# An antibody Fv against an acidic helical face of acyl carrier protein

A surface that mixes carboxylates with exposed hydrophobic side chains poses a double problem: a binder has to cover the oily patches without leaving nearby charges stripped of water and unpaired. The target here, an acyl carrier protein from Erysipelotrichales, presents such a surface across its helices and connecting loops.

Target sequence: MEYFDRIKEVLNDKLHGKELTLDSSFRDLGIDSLDLVDLVFELEEEIGVEFEDEELMSITTVKDLLTLIDKKTA

Starting Fv: VH: EVQLQESGPGLVKPSQSLSLTCTVTGYSITGFISYNWLRQLPGNKLEWMGYIRNRGRTGYNPSLKRRISITRDTSKNQFFLQLNSVTTEDTATYYCARLEIALMTMTYYWGQGTSVTVSS VL: DIQMTQTTSSLSASLGDRVTISCRASQDISSFLNWYQQKPDGTVKLLIYYASRLQSGVPSRFSGSGSGTDYSLTISNLDQDDIATYFCQQFRSLPYTFGGGTKLEIK

Predicted structure:
């Protein structure tokens, strides 16, 4: 999924050398809430969607976010 | 800490419009934000009326969709409810609320509530 | 619309007691459920979100459990400050809907 590379690009300065994988948990990456909000807002704007509250509460890993993007763009 | 306060008339005549303002004070940007209007009808009946989200998208309860409008003025930290063509069944306590969702956390700030009576 | 049912409309209990308030959804809500406390003066605050997660600043004697359609709020070591009406609310899908409330009184 091309959005994986986009997520990696947006988060690059915040990862502090940690590897980003599909199974990476945003909490375990040490990404703070504002950085994640900025990531999701950029993705929403690029894709032209807005996530609902239950969708936002369901995101824990990079794969979760990518799966949600696929659902909203299919 | 974020605080919300509802303001507007407490008495509205049937067939007129109900207009309320929610003023948000204090600052916290810790998540995805939506601004909600809710009301409590007689008999403890809480009803979600609708929201406006960060980027201006609105969502309304279908029971109110043709009568409700939610707007905001981000420069004044205010958001607004307009409910048209009210009847006595719209007599309720009205609440505004700010929902913030961060990853795995939720915070929900409620206003104090304002009583509105619809009668002639 | 998803209907939320709190079959117990009021409860009486003693200081120090443990009480459980039930909430049932008309369909699976996958833990997208909140619990709110409404004080007698009308003020409302979130206690529990996502069925079991405690909001910051809420005492740990409040807890939530359940899954699917059946959910519970448990209050341990009841305190005078717990006199309130408790509401469940689903956020699985719009419109968000509330239970009818359970009023807690202290004997």
């Amino acid at each position: 999924m091309e959005y994986f590379d986009r997520i990696k690009e947006v988060l690059n300065d915040k990862l502090h050398g940690k590897e980003l994988t599909l199974d990476s948990s945003f909490r375990d990456l040490g990404i703070d809430s504002l950085d994640l909000v900025d990531l999701v807002f950029e993705l929403e704007e690029e894709i032209g969607v807005e996530f609902e509250d239950e969708e936002l509460m369901s995101i824990t890993t990079v794969k979760d976010l990518l799966t949600l993007i696929d659902k909203k763009t299919a | 800490e974020v605080q919300l306060q509802e303001s507007g008339p407490g008495l509205v005549k049937p067939s007129q419009s109900l207009s309320l303002t929610c003023t948000v004070t204090g600052y916290s940007i810790t998540g995805f934000i939506s601004y909600n209007w809710l009301r409590q009808l007689p008999g403890n009946k809480l009803e979600w009326m609708g929201y406006i989200r960060n980027r201006g998208r609105t969502g309304y309860n279908p029971s109110l969709k043709r009568r409700i409008s939610i707007t905001r003025d981000t420069s004044k930290n205010q958001f607004f409810l307009q409910l048209n063509s009210v009847t006595t069944e719209d007599t309720a306590t009205y609440y505004c609320a700010r929902l913030e969702i961060a990853l795995m956390t939720m915070t929900y700030y409620w206003g104090q509530g304002t009583s509105v009576t619809v009668s002639s | 619309d998803i209907q939320m049912t709190q079959t117990t409309s009021s409860l009486s209990a003693s200081l120090g007691d443990r009480v459980t308030i039930s909430c049932r959804a008309s369909q699976d809500i996958s833990s997208f459920l909140n619990w709110y406390q409404q004080k007698p003066d009308g003020t409302v605050k979130l206690l529990i979100y996502y069925a079991s997660r405690l909001q910051s600043g809420v005492p740990s004697r409040f807890s939530g459990s359940g899954s699917g359609t059946d959910y519970s709020l448990t209050i341990s070591n009841l305190d005078q400050d717990d006199i309130a009406t408790y509401f469940c609310q689903q956020f699985r899908s719009l419109p968000y809907t509330f239970g009818g409330g359970t009023k807690l009184e202290i004997k």

All structures and outcomes here come from computed predictions of the interface, and no affinity is measured. Numbering runs sequentially along each chain, without an antibody numbering scheme. Each variant is built on and compared with the template, the best design so far. Residues not labelled heavy-chain or light-chain belong to the target.

## CDR-H1 and the face around Phe41

Heavy-chain I29S replaces an isoleucine that only grazes Leu34. The mutation is predicted to make the binder stickier toward the target, and this variant becomes the template. The serine has no lasting contact. Heavy-chain Arg53 gains a salt bridge to Glu52, while it and heavy-chain Arg55 lose hydrogen bonds to the target backbone. The benefit may be indirect, and the contacts do not clearly explain it.

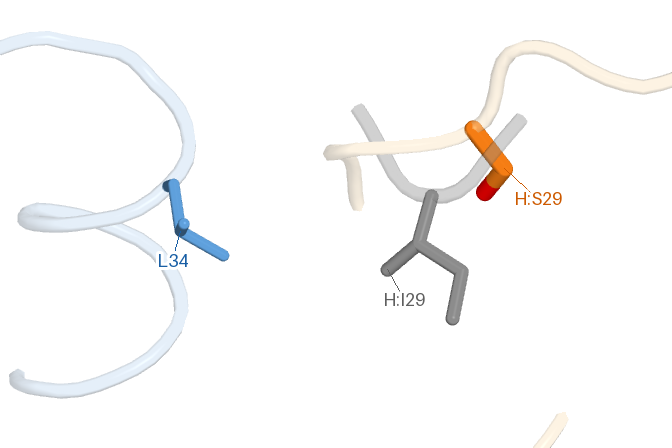
Heavy-chain I29S beside target Leu34, with the old side chain gray, the new one orange and the target blue. Each close-up shows one of several predicted models, with close polar atoms joined by dashes; the description keeps to bonds found in a majority of the models.

Heavy-chain F32N and R55K come together. The phenylalanine lies against Val37, Val40, Phe41 and Leu56, and the arginine rests on Phe41 and pairs with Glu44. The binder's modelled grip loosens greatly. The asparagine keeps only Leu56, and the lysine pairs with Glu45 instead. A small amide is probably a poor cover for this hydrophobic patch, though either mutation could contribute.

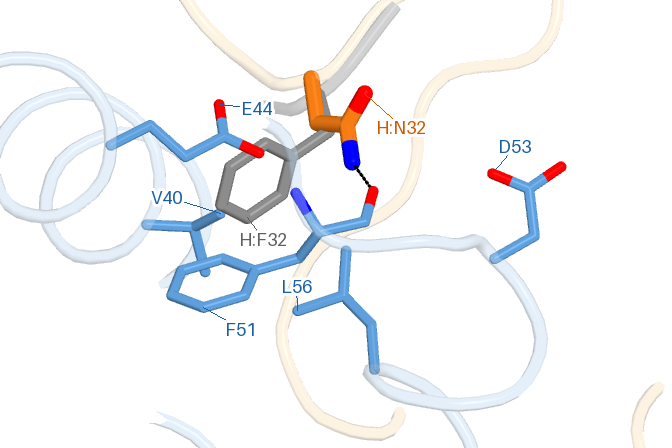
Heavy-chain F32N, with the old binder laid onto the new pose, near target Val40, Glu44, Phe51, Asp53 and Leu56.

Heavy-chain F32I changes the same ring, alongside light-chain L94I at a leucine that brushes Glu52. This variant is expected to lose much of its affinity. The heavy-chain isoleucine reaches the same residues as the ring did, and the light-chain one still brushes Glu52. Touching the same neighbours may not mean fitting them equally well, although the two mutations cannot be separated.

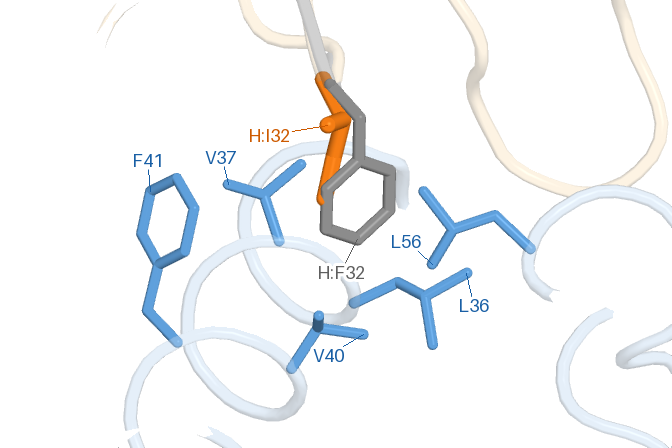
Heavy-chain F32I among target Leu36, Val37, Val40, Phe41 and Leu56.

Heavy-chain F32M, alone, puts a flexible thioether where the ring meets that patch. Swapped into the template, it severely impairs predicted binding. Methionine retains Val40, Phe41 and Leu56 but misses Val37. Hydrophobicity alone seems insufficient here, and the breadth and rigidity of the ring probably matter.

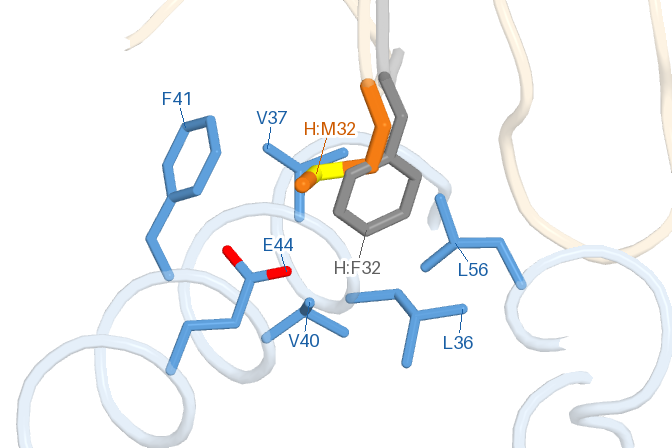
Heavy-chain F32M near target Leu36, Val37, Val40, Phe41, Glu44 and Leu56.

## The helix from Asp53 to Ser58

Light-chain F32W and F91I alter two rings that lie against Glu54, the second also against Met57. The pair renders the binder far less sticky in the model. The tryptophan spreads across Glu54, Met57 and Ser58, but the isoleucine only skims Glu54, and light-chain Tyr96 loses its hydrogen bond to Asp53. The wider reach of one residue may fail to compensate for the retreat of the other.

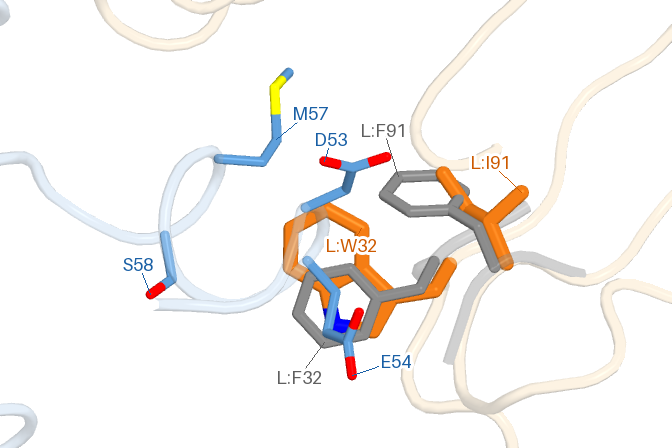
Light-chain F32W and F91I opposite target Asp53, Glu54, Met57 and Ser58.

Heavy-chain L99T shortens a CDR-H3 leucine that lightly touches Asp53. The predicted grip loosens. Threonine makes a similarly faint contact, and the bond from light-chain Tyr96 to Asp53 disappears. The leucine may help by holding neighbouring side chains in place.

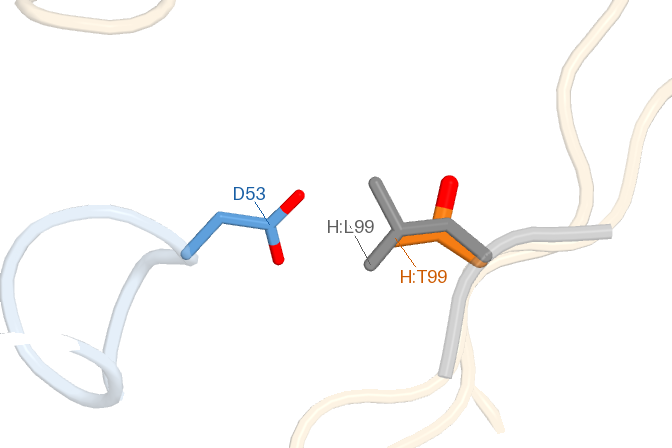
Heavy-chain L99T next to target Asp53.

Heavy-chain I101G removes a side chain nestled against Asp53, Leu56 and Met57, while light-chain F32Y adds a hydroxyl to the ring beside Glu54. Computed affinity drops sharply. The variant has no reliable placement on the target, so its contacts cannot be read. Glycine could both leave a cavity and make the loop floppier, but the tyrosine may share responsibility.

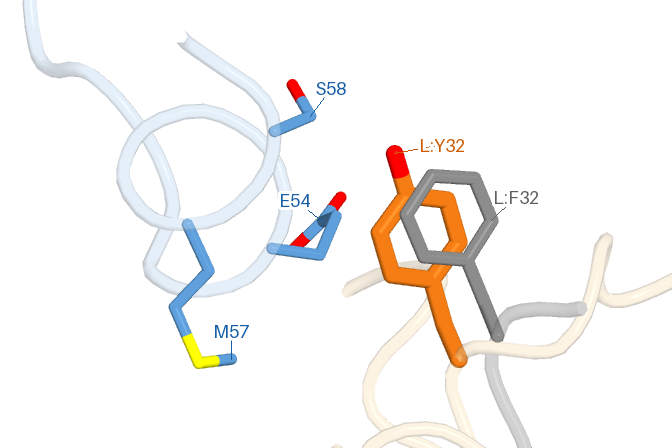
Light-chain F32Y with target Glu54, Met57 and Ser58.

Heavy-chain T105S removes a methyl group from a residue at the fringe of Met57. The change leaves predicted binding about the same, and the template keeps threonine. Serine makes the same glancing contact, suggesting that the methyl contributes little.

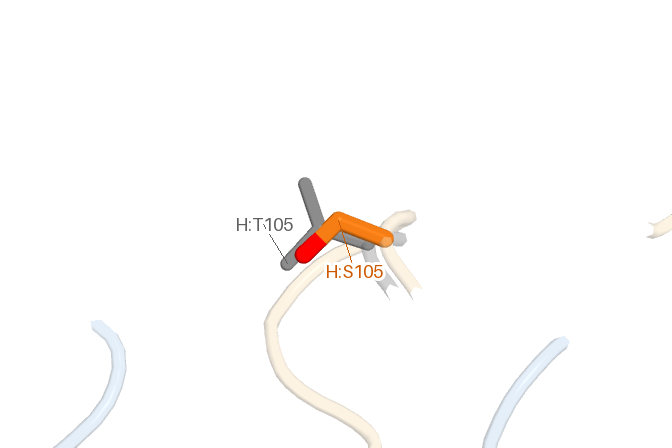
Heavy-chain T105S, with no target residue close enough to be drawn.

Light-chain F91N, alone, replaces the ring lying on Glu54 and Met57 with a small amide. It makes the binder much less sticky by prediction. Asparagine loses Met57 and scarcely reaches Glu54, and light-chain Tyr96 again lets go of Asp53. This resembles the isoleucine at the same position and suggests that the phenyl ring supplies important packing.

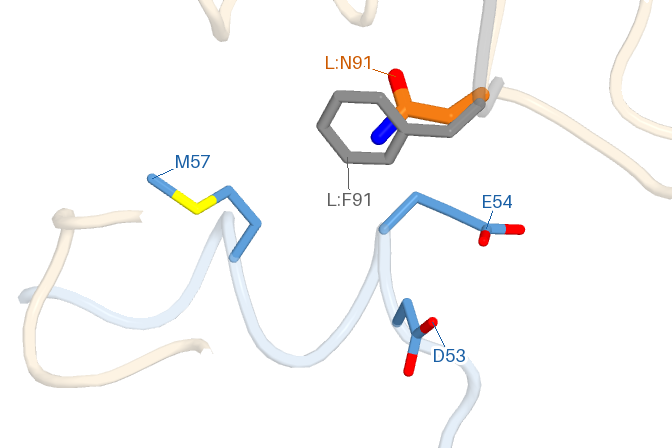
Light-chain F91N facing target Asp53, Glu54 and Met57.

Heavy-chain I101G returns with light-chain R92Y, changing the isoleucine against Asp53, Leu56 and Met57 and an arginine that just reaches Glu54. The modelled grip is greatly weakened. Again, no dependable bound arrangement emerges. The shared glycine is the likeliest cause of both results, though it is never tested alone.

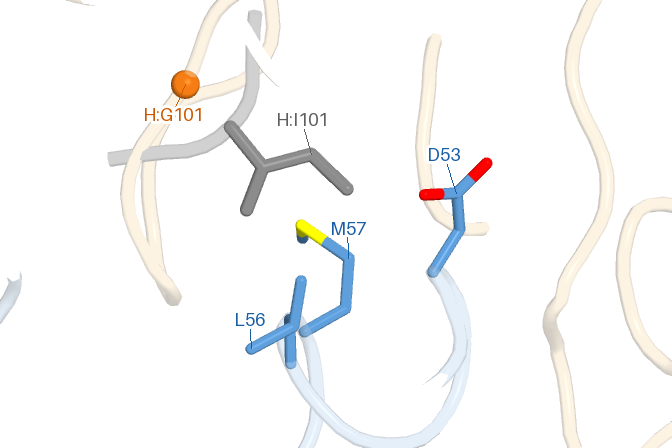
Heavy-chain I101G, with the variant laid onto the earlier design's pose, beside target Asp53, Leu56 and Met57.

## CDR-H2 and neighbouring aromatic positions

Heavy-chain F32W enlarges the ring on the Phe41 patch, and heavy-chain R53G removes an arginine paired with Glu52 and Asp53. This variant is expected to lose a great deal of affinity. Tryptophan keeps the ring's contacts and adds Leu36, while glycine holds nothing steadily. The lost salt bridges are a plausible cause, but the indole could also fit poorly.

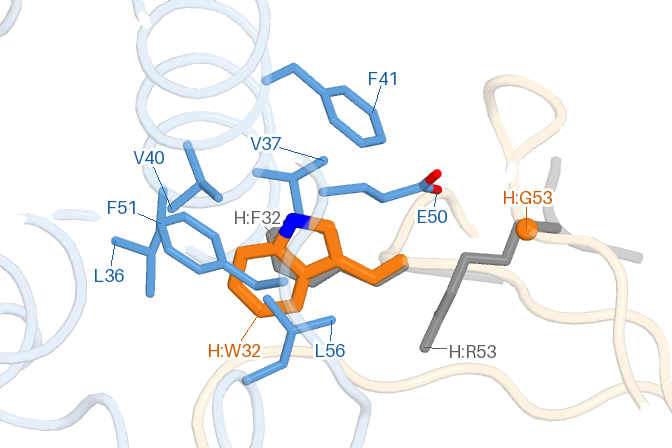
Heavy-chain F32W and R53G near target Leu36, Val37, Val40, Phe41, Glu50, Phe51 and Leu56.

Heavy-chain N54Q lengthens an amide side chain that has no persistent target contact in the template. The mutation boosts predicted binding and is carried forward in the new template. Glutamine settles against Phe41, probably helped by its extra methylene. Elsewhere, the backbone of heavy-chain Leu103 gains a hydrogen bond to Arg27, and heavy-chain Arg53 gives up its salt bridge to Glu52.

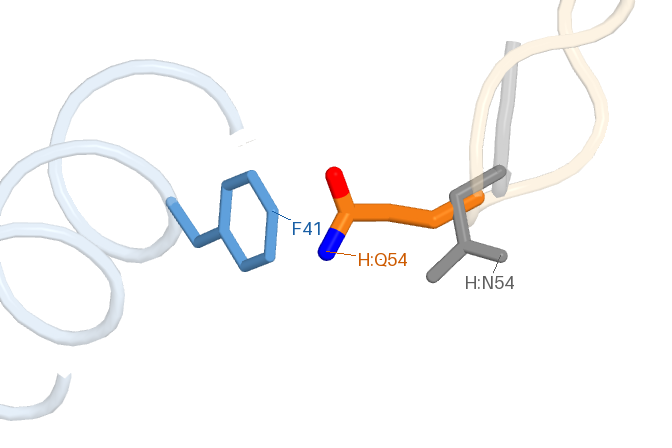
Heavy-chain N54Q beside target Phe41.

Light-chain F32K places a positive charge where a ring meets Glu54, and light-chain F91W enlarges the ring now touching Asp53, Glu54 and Met57. Together they render the modelled binder far less sticky. Lysine only brushes Glu54 and Ser58, forming no salt bridge. Tryptophan keeps Glu54 and Met57 but loses Asp53, and the new backbone bond to Arg27 is also lost. Packing seems to be traded for a charge that finds no partner, though neither mutation is isolated.

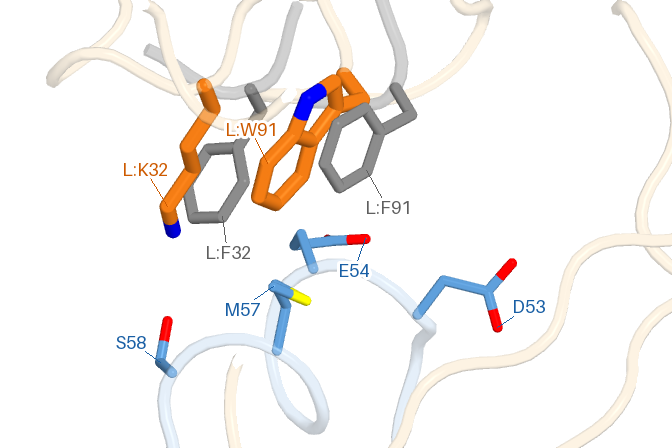
Light-chain F91W and F32K opposite target Asp53, Glu54, Met57 and Ser58.

## CDR-H3 and the region around Arg27

Heavy-chain F32G strips away the ring covering Leu36, Val37, Val40, Phe41 and Leu56, while heavy-chain T105E adds a carboxylate at the fringe of Met57. The predicted grip slackens drastically. Glutamate forms a salt bridge with Arg27, but glycine hardly meets Phe41, and heavy-chain Arg55 loses both its packing on Phe41 and its salt bridge to Glu44. The uncovered patch probably outweighs any benefit from the new charge pair.

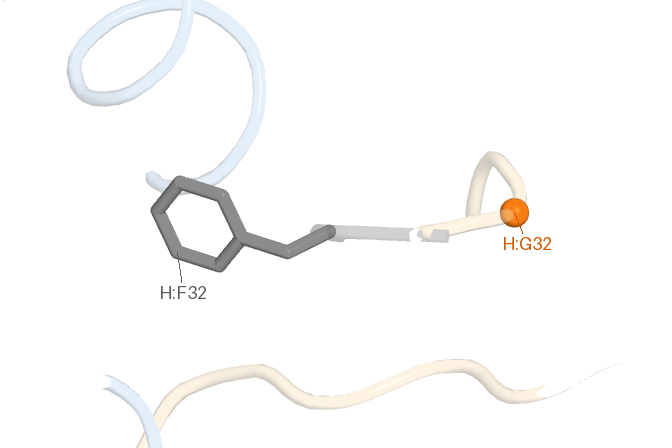
Heavy-chain F32G, with the old binder laid onto the new pose and no target residue close enough to be drawn.

Heavy-chain L103F and M104V change adjacent CDR-H3 residues. The leucine rests on Leu36 and bonds to Arg27 through its backbone, while the methionine loosely skirts Met57 through Thr60. This variant is predicted to gain affinity and becomes the template. Phenylalanine lies across Phe26, Arg27, Asp32, Ser33 and Leu36, and valine sits against Met57. The backbone of heavy-chain Thr30 gains a hydrogen bond to Ser33, while heavy-chain Ile101 leaves Leu56 and light-chain Tyr96 releases Asp53. Broader packing probably explains the gain, which belongs to the pair.

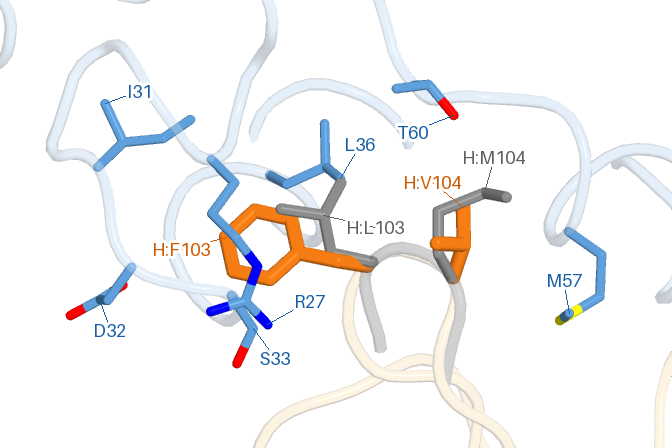
Heavy-chain L103F and M104V near target Arg27, Ile31, Asp32, Ser33, Leu36, Met57 and Thr60.

## What the target asks of a binder

The best design overall carries heavy-chain I29S, N54Q, L103F and M104V, with the light chain unchanged. Its interface is modelled with confidence, and its predicted binding is far better than that of the starting Fv.

Final Fv: VH: EVQLQESGPGLVKPSQSLSLTCTVTGYSSTGFISYNWLRQLPGNKLEWMGYIRQRGRTGYNPSLKRRISITRDTSKNQFFLQLNSVTTEDTATYYCARLEIAFVTMTYYWGQGTSVTVSS VL: DIQMTQTTSSLSASLGDRVTISCRASQDISSFLNWYQQKPDGTVKLLIYYASRLQSGVPSRFSGSGSGTDYSLTISNLDQDDIATYFCQQFRSLPYTFGGGTKLEIK

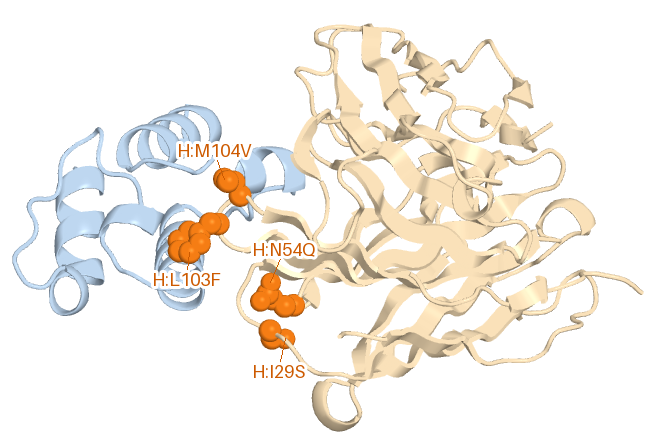
The whole final complex, with the target pale blue, the binder pale orange and side chains that differ from the start as orange spheres.

The predictions favor phenylalanine at heavy-chain position 32, over Val37, Val40, Phe41 and Leu56, and at light-chain position 91, against Asp53, Glu54 and Met57. Each has support from a single substitution. Leucine is preferred to threonine at heavy-chain 99, and paired mutations suggest keeping heavy-chain Ile101 and light-chain Phe32 along the same target helix.

Around this core, the models favor heavy-chain Ser29, heavy-chain Gln54 reaching Phe41, and the heavy-chain Phe103 and Val104 pair covering the Arg27 region and Met57. Heavy-chain Arg53, Arg55 and Arg57 supply positive partners for Glu44, Glu45, Glu50, Glu52 and Asp53, although their separate contributions are untested. Heavy-chain 105 accepts either threonine or serine.

The predictions argue against shrinking the central hydrophobic side chains, replacing them with glycine or polar residues, or counting on a bigger ring or a new charge to offset losses elsewhere. Individual polar contacts are weaker guides: the bond from light-chain Tyr96 to Asp53 vanishes in many poorer variants, yet the best design lacks it too.